User: The target is a helix-turn-helix protein from Pseudomonadota: MTSKWSLVKTGETPSRQFNGHAINEGMTTQNRPFAEIAYRIKWHRSLMGLDQKTYAAKAGITRSSLNNWESGDYRLSLDGGLALRRTFGLSLDFMYEGIDDALPMSLRQAWRESPDERHSK

The starting nanobody, numbered sequentially along its chain, is: QVQLQESGGGLVQPGSSLRLSCAASGFTFSRRFMHWVRQAPGKGPEWVSIITSRGSFTNYATSVKGRFSISRDNPSKTLYLQMNSLRPEDSAVYYCARSDIPSLKDDDIEAGFDYRGQGTQVTVSS

Backbone model:
Amino acid sequence: MTSKWSLVKTGETPSRQFNGHAINEGMTTQNRPFAEIAYRIKWHRSLMGLDQKTYAAKAGITRSSLNNWESGDYRLSLDGGLALRRTFGLSLDFMYEGIDDALPMSLRQAWRESPDERHSK
Amino acid sequence: QVQLQESGGGLVQPGSSLRLSCAASGFTFSRRFMHWVRQAPGKGPEWVSIITSRGSFTNYATSVKGRFSISRDNPSKTLYLQMNSLRPEDSAVYYCARSDIPSLKDDDIEAGFDYRGQGTQVTVSS
């Protein structure tokens, strides 16, 4: 397991196109048709501070399924969405369409506090 | 330029408290999620805590839950970590880190950060 902590920047960089893992740049060389769904799931998992294994286990889904959905290449399955809703309170409208009106208050506030600029200055 | 500077570490006895600070500059602090991450000698980094832009949501690693409290003061661009009931296993260099939320990967929590500070040493020893 390779830590990337040493690669996190300690000074300003003008570019936010990517640092880290350019490998998951999404739209640079291929279309990821479910990237927005993937982003919202990853966003929530980051709030929980959980790796994929633990997050998936809490929801009763497989780690491999979660990884597929977080890649943006595969649509979140209905069973997966229902499991995430049941476990974490993520609404289906949020996960599939980005509509936050049915999220629990704390998650809705956190989502609305999130910057639209994933690469803020 | 983005800068993060931690302070407040030190050598303390088990059961003590410390409050860490992180001074931020070079970006709109009030619009960014922030984290604390720690790294003990010879070990990989361990995520400790997250706080959202206005503090509406916080979360903690299970190893520190109930003992540590993250907070922020947006007017002063300062992030805090209150550490109570310190244990020898809390000894580490503590870093504040700025979130790059969509970058989390399978087992690599570090991919979720774009910037960190230089760290402040906390040593808990009898």
């Amino acid at each position: 397991m390779t830590s990337k902590w040493s690669l996190v920047k300690t000074g300003e960089t003008p570019s936010r196109q990517f640092n880290g893992h350019a490998i998951n740049e999404g739209m640079t060389t291929q279309n990821r048709p479910f990237a927005e769904i993937a982003y919202r799931i990853k966003w929530h998992r980051s709030l929980m501070g959980l790796d994929q294994k633990t997050y998936a286990a809490k929801a009763g889904i497989t780690r491999s399924s979660l990884n597929n959905w977080e890649s943006g290449d595969y649509r979140l399955s209905l069973d997966g969405g229902l499991a995430l809703r049941r476990t974490f309170g993520l609404s289906l409208d949020f996960m599939y369409e980005g509509i936050d009106d049915a999220l629990p208050m704390s998650l809705r506030q956190a989502w609305r506090e999130s910057p639209d600029e994933r690469h803020s200055k | 330029q983005v800068q993060l500077q931690e302070s407040g570490g030190g050598l303390v006895q088990p059961g003590s408290s410390l409050r860490l600070s992180c001074a931020a500059s070079g970006f709109t602090f009030s619009r960014r999620f922030m984290h604390w991450v720690r790294q003990a000698p010879g070990k990989g980094p361990e995520w400790v805590s997250i706080i959202t832009s206005r503090g509406s949501f916080t979360n903690y690693a299970t190893s520190v839950k109930g003992r540590f409290s993250i907070s922020r003061d947006n007017p002063s661009k300062t992030l805090y970590l209150q550490m109570n009931s310190l244990r020898p296993e809390d000894s580490a260099v503590y870093y504040c880190a700025r979130s790059d939320i969509p970058s989390l990967k399978d087992d690599d929590i570090e991919a979720g950060f774009d910037y960190r500070g230089q760290g402040t040493q906390v040593t808990v020893s009898s």

All structures and binding changes here are computed predictions, not lab measurements.

Should I expect Phe33Tyr+Asp106Gly to leave binding intact, or change it?

Expert: Expect a large change for the better. In CDR1, Tyr33 keeps phenylalanine's contact with target Leu47, trades Glu113 and Ser114 for Trp43, and hydrogen-bonds to Trp43 and the Ala110 backbone, plausibly through its added hydroxyl. In CDR3, Asp106 has no steady partner, and glycine only grazes the target. The binder shifts, and its Asp107 gains a salt bridge to target Arg63. Either mutation could be responsible, and both carry forward as the reference.

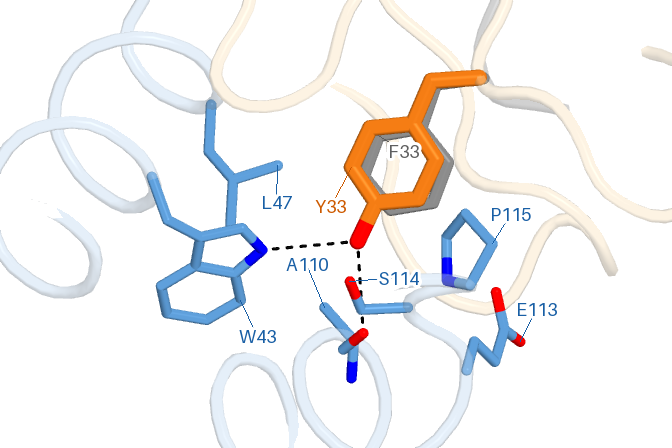
Phe33Tyr is shown with the old side chain gray, the new one orange, and target residues including Trp43, Leu47 and Ala110 blue. In every panel, a dashed line is a polar contact in that particular model; the text follows the consensus of the predictions, so the two can differ.

User: In the model, does Ile109Glu+Asp114Phe tighten or loosen the complex?

Expert: It loosens the modelled complex. Binder Ile109 rests against target Gly49, a contact glutamate loses. Phe114 reaches target Leu7 but gives up aspartate's backbone hydrogen bond with target Lys9. Either loss could matter.

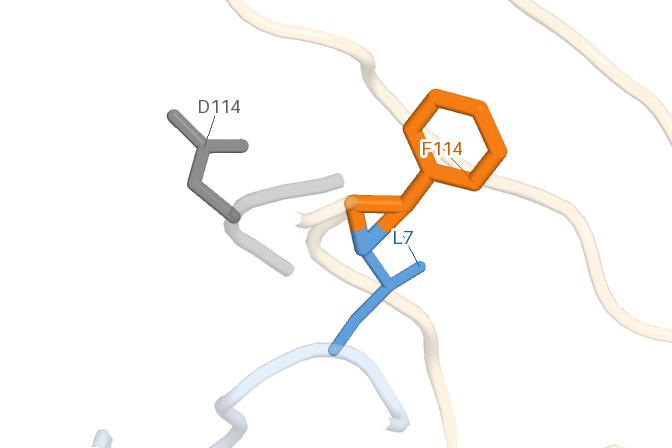
Asp114Phe is shown with target Leu7.

User: Tell me plainly whether Ser53Thr+Ile101Leu helps or harms binding.

Expert: Neither, really, in the prediction, so the reference stays. Like serine, Thr53 hydrogen-bonds to target Glu113, and it adds contact with Pro115. Leu101 loses isoleucine's packing against target Tyr39 and Trp43, so gain and loss may cancel.

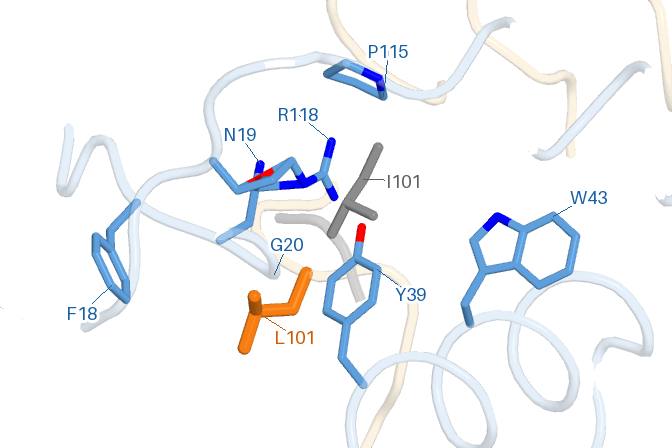
Ile101Leu is shown with target residues including Asn19, Tyr39 and Trp43.

User: Would Ile50Lys+Ala97Val outcompete the reference for the target?

Expert: No, it is predicted to lose badly. In the reference, Ile50 lies against target Leu47 and Ala97 brushes target Trp5. The candidate cannot be placed reliably, so its contacts are unknown, though burying a charge beside leucine is a plausible cost.

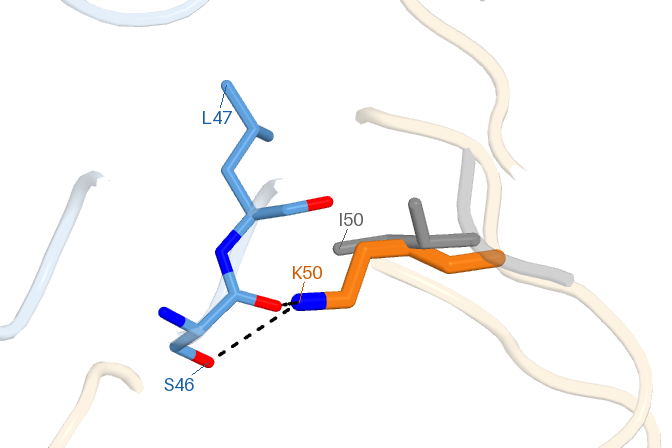
Ile50Lys is shown with target Ser46 and Leu47.

User: Should I expect Asn59Phe+Asp107His to change binding?

Expert: Yes, expect it to be much worse. Phe59 swaps asparagine's hydrogen bond to the target Leu47 backbone for contact with Met48. His107 loses aspartate's salt bridge to target Arg63 and finds no steady partner. As the binder shifts, its Tyr33 also loses the bond to target Trp43. New packing apparently fails to replace these polar contacts.

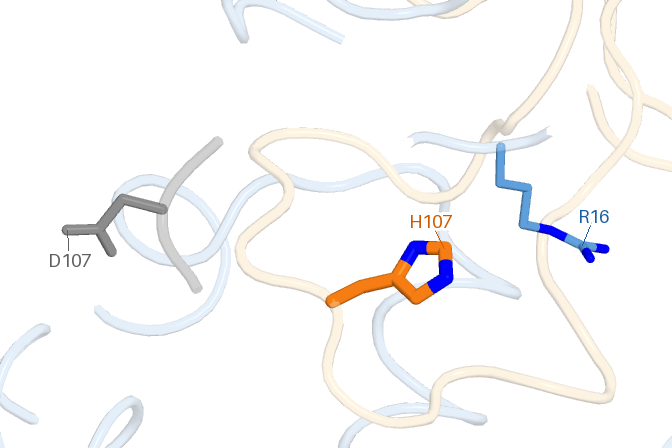
Asp107His is shown with target Arg16, the old binder overlaid on the new pose.

User: Does Ile50Ser+Gly106Asn tighten or loosen the complex?

Expert: It loosens the predicted complex. The small, polar Ser50 no longer reaches target Leu47, while Asn106, like glycine, only skims the target. Binder Tyr33 also leaves that leucine, and binder Trp47 leaves target Gly49, suggesting that Ile50 supports a larger hydrophobic patch.

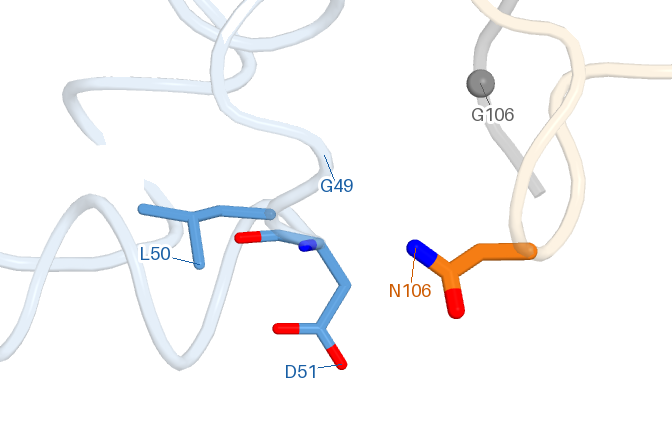
Gly106Asn is shown with target Gly49, Leu50 and Asp51, the old binder overlaid on the new pose.

User: Plainly, does Thr52Tyr+Asn59Phe help or harm?

Expert: It harms predicted binding severely. In the reference, Thr52 hydrogen-bonds to target Glu113, and Asn59 to the target Leu47 backbone. No trustworthy arrangement emerges for the candidate. Aromatic rings may be too bulky for these small polar sites.

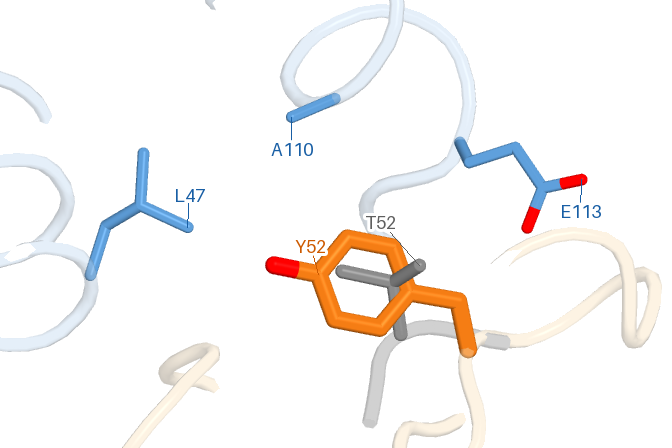
Thr52Tyr is shown with target Leu47, Ala110 and Glu113.

User: Would Asp108Asn+Asp114Lys outcompete the reference?

Expert: Plausibly not; they look evenly matched in the model, and the reference stays. Asn108 loses only a faint contact with target Lys4. Lys114 gives up the backbone bond to target Lys9 and grazes Leu7, Val8 and Thr10, so that bond appears dispensable.

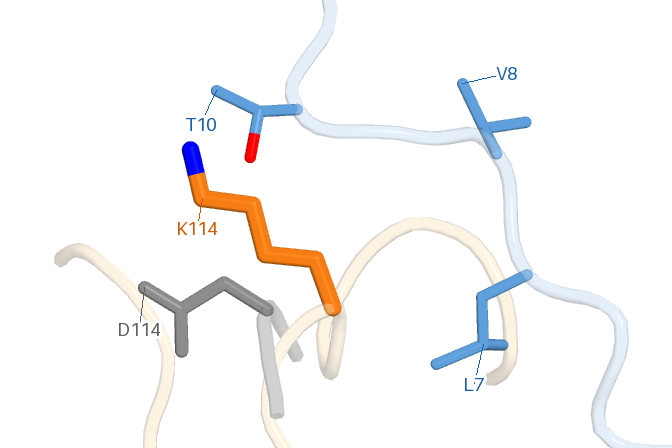
Asp114Lys is shown with target Leu7, Val8 and Thr10.

User: Should I expect Asp108Asn+Glu110Phe to leave binding intact, or change it?

Expert: Expect a large improvement, making this the new reference. Binder Glu110 already touches target Trp5, but Phe110 lies against both Trp5 and Lys4. A ring probably suits the indole and lysine's hydrocarbon stem better than a carboxylate does. Asn108 also settles against target Lys4. Binder Gly106 and Asp107 gain backbone hydrogen bonds to target Arg45, although the salt bridge to Arg63 goes. Asp108Asn brings no gain in its earlier pairing, which points toward Phe110 without isolating it.

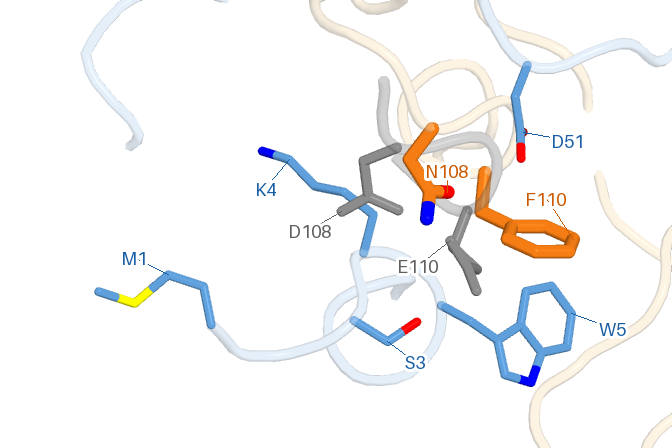
Glu110Phe+Asp108Asn is shown with target residues including Lys4, Trp5 and Asp51.

User: Does Ile50Tyr+Tyr115Arg tighten or loosen the complex?

Expert: It greatly loosens the modelled complex, leaving no dependable placement. In the reference, Ile50 meets target Leu47 and Tyr115 lies along target Lys9. Tyrosine might crowd the first site, and arginine would bring like charges together at the second.

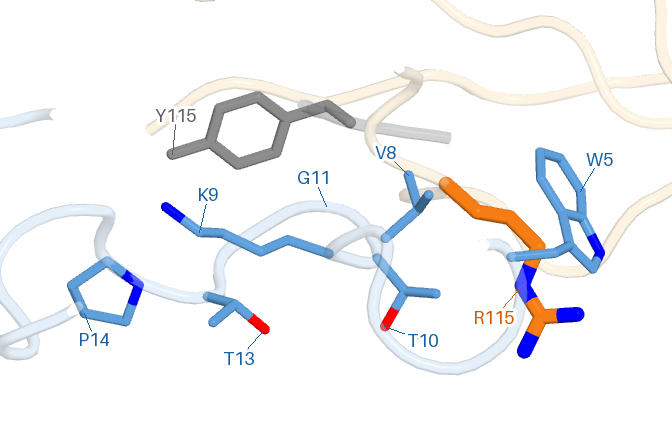
Tyr115Arg is overlaid on the earlier pose, with target residues including Lys9, Thr10 and Gly11.

User: Tell me whether Ile50Tyr+Ala97Tyr helps or harms.

Expert: It harms predicted binding greatly, again with no reliable structure. Ile50 and Ala97 sit against target Leu47 and Trp5 respectively, where large rings may not fit. Every replacement of Ile50 so far fares worse, though always alongside another mutation.

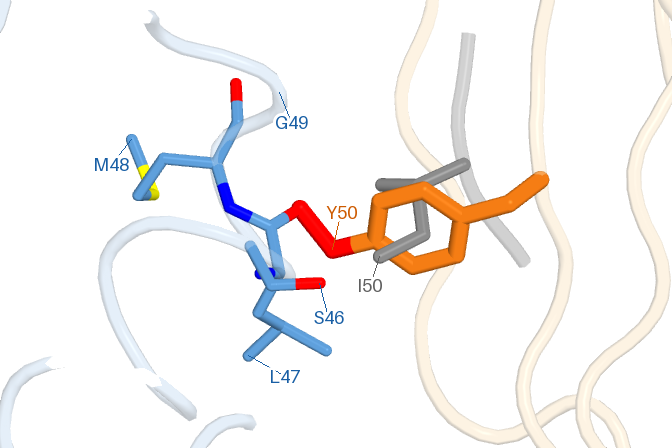
Ile50Tyr is shown with target Ser46, Leu47, Met48 and Gly49.

User: Would Ser103Asp+Asp107Ser outcompete the reference?

Expert: No, it is expected to lose by a wide margin. Binder position 103 has no steady partner either way. Asp107, however, hydrogen-bonds with target Arg45, Gln52 and Lys53 and touches Arg63, and serine keeps none of this. The binder shifts, pulling its framework residues Val37, Pro45 and Tyr95 off target Trp5. Asp107 may anchor the loop, though the new charge at 103 could also contribute.

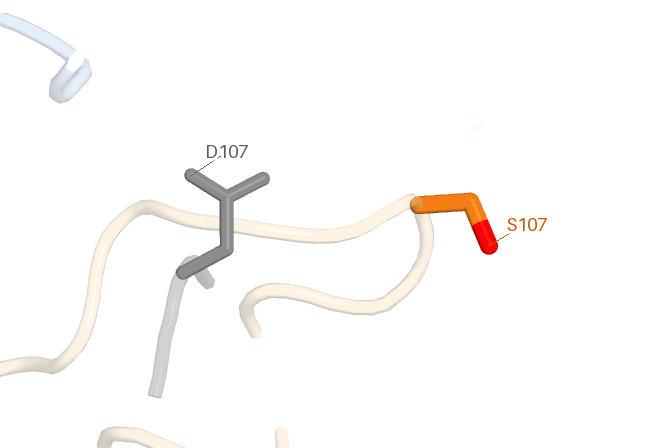
Asp107Ser is shown with the old binder overlaid on the new pose and no target residue near enough to draw.

User: Should I expect Ala97Val+Asp107Lys to change binding?

Expert: Yes, for the worse, by prediction. Val97 keeps alanine's contact with target Trp5. Lys107 retains main-chain bonds to target Arg45 and Gln52, but loses the bond to the Lys53 backbone and the contact with Arg63. A short hydrogen-bond acceptor seems to suit this largely basic site better than a long cation.

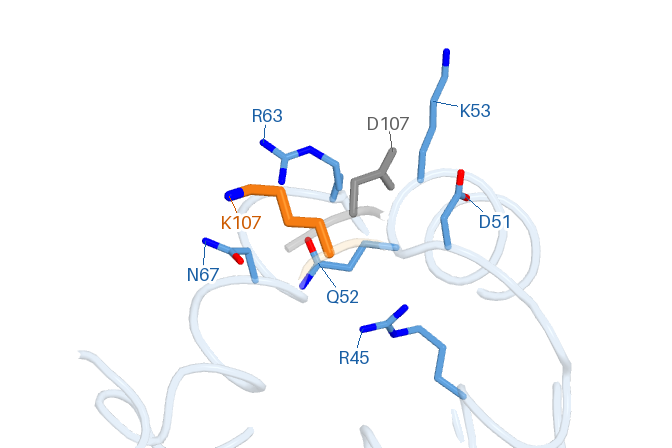
Asp107Lys is shown with target residues including Arg45, Gln52, Lys53 and Arg63.

User: Does Ser99Leu+Ile109Leu tighten or loosen the complex?

Expert: Neither; modelled binding is about the same, so the reference stays. Leu99, like serine, only brushes target Ser46 and Glu117. Leu109 loses isoleucine's contacts with target Leu50 and Asp51 but still covers Gly49, which may be enough.

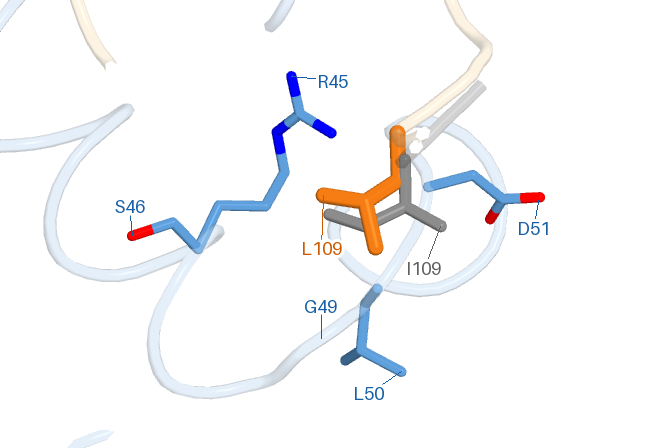
Ile109Leu is shown with target residues including Gly49, Leu50 and Asp51.

User: Plainly, does Ser53Asp+Ile109Glu help or harm?

Expert: It harms predicted binding. Asp53 bonds to target Ser114 instead of Glu113, and binder Thr52 and Arg54 also lose bonds to that glutamate as the pose shifts. Glu109 gives up the packing against target Gly49 and Leu50 for glancing contacts. Both mutations put an acid near a target acid, Glu113 or Asp51, so repulsion is a reasonable inference.

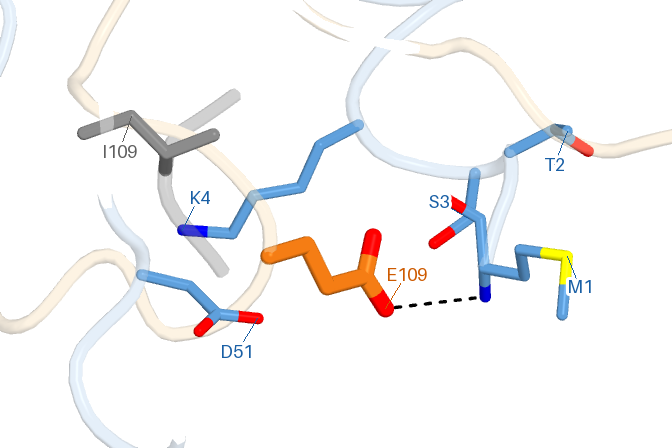
Ile109Glu is shown with target residues including Lys4 and Asp51, the old binder overlaid on the new pose.

User: Would Leu104Ala+Asn108Gly outcompete the reference?

Expert: Plausibly not; the predictions are about level, so neither mutation is kept. Ala104 loses leucine's packing against target Lys42 and Arg45 but retains the backbone bond to Lys42. Gly108 loses asparagine's contact with target Lys4. Neither side chain appears essential.

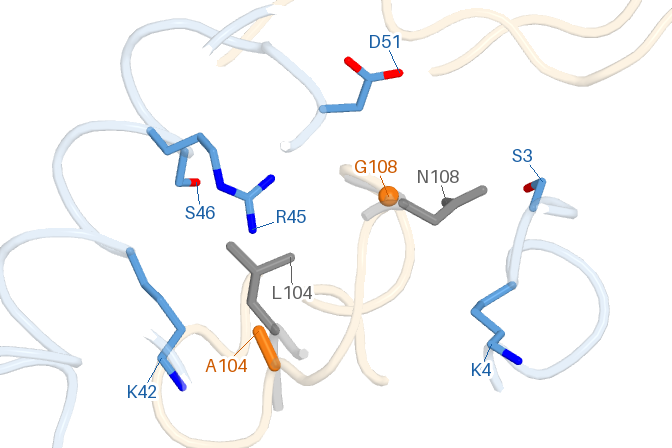
Leu104Ala+Asn108Gly is shown with target residues including Lys4, Lys42 and Arg45.

User: Which design is best overall?

Expert: Phe33Tyr+Asp106Gly+Asp108Asn+Glu110Phe, which has a confidently modelled interface and is predicted to bind far better than the start: QVQLQESGGGLVQPGSSLRLSCAASGFTFSRRYMHWVRQAPGKGPEWVSIITSRGSFTNYATSVKGRFSISRDNPSKTLYLQMNSLRPEDSAVYYCARSDIPSLKGDNIFAGFDYRGQGTQVTVSS

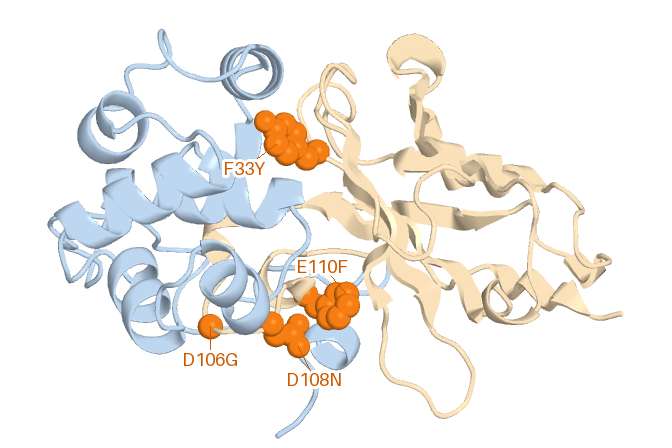
The whole final complex is shown with the target pale blue, the binder pale orange, and side chains that differ from the start as orange spheres.

User: What does this target want from a binder?

Expert: The predictions favor hydrophobic cover for two patches. Target Trp5 is surrounded by binder Phe110, Phe113, the small Ala97 and framework Val37, Pro45 and Tyr95. The target stretch from Leu47 to Gly49 takes binder Tyr33, Trp47, Ile50, Phe57 and an aliphatic residue at 109.

Around these, they favor well-fitted polar groups on the binder: Tyr33 bonding to target Trp43 and Ala110, small neutral residues at 52, 53 and 56 around target Glu113, Asn59 at the target Leu47 backbone, and Gly106 with Asp107 beside target Arg45 and Gln52. Binder positions 99, 104 and 108 look more forgiving.

They disfavor replacing binder Ile50 or Asp107, large rings at 52, 59 or 97, and acids at 53 or 109. Because the mutations come in pairs, each single-position preference remains an inference.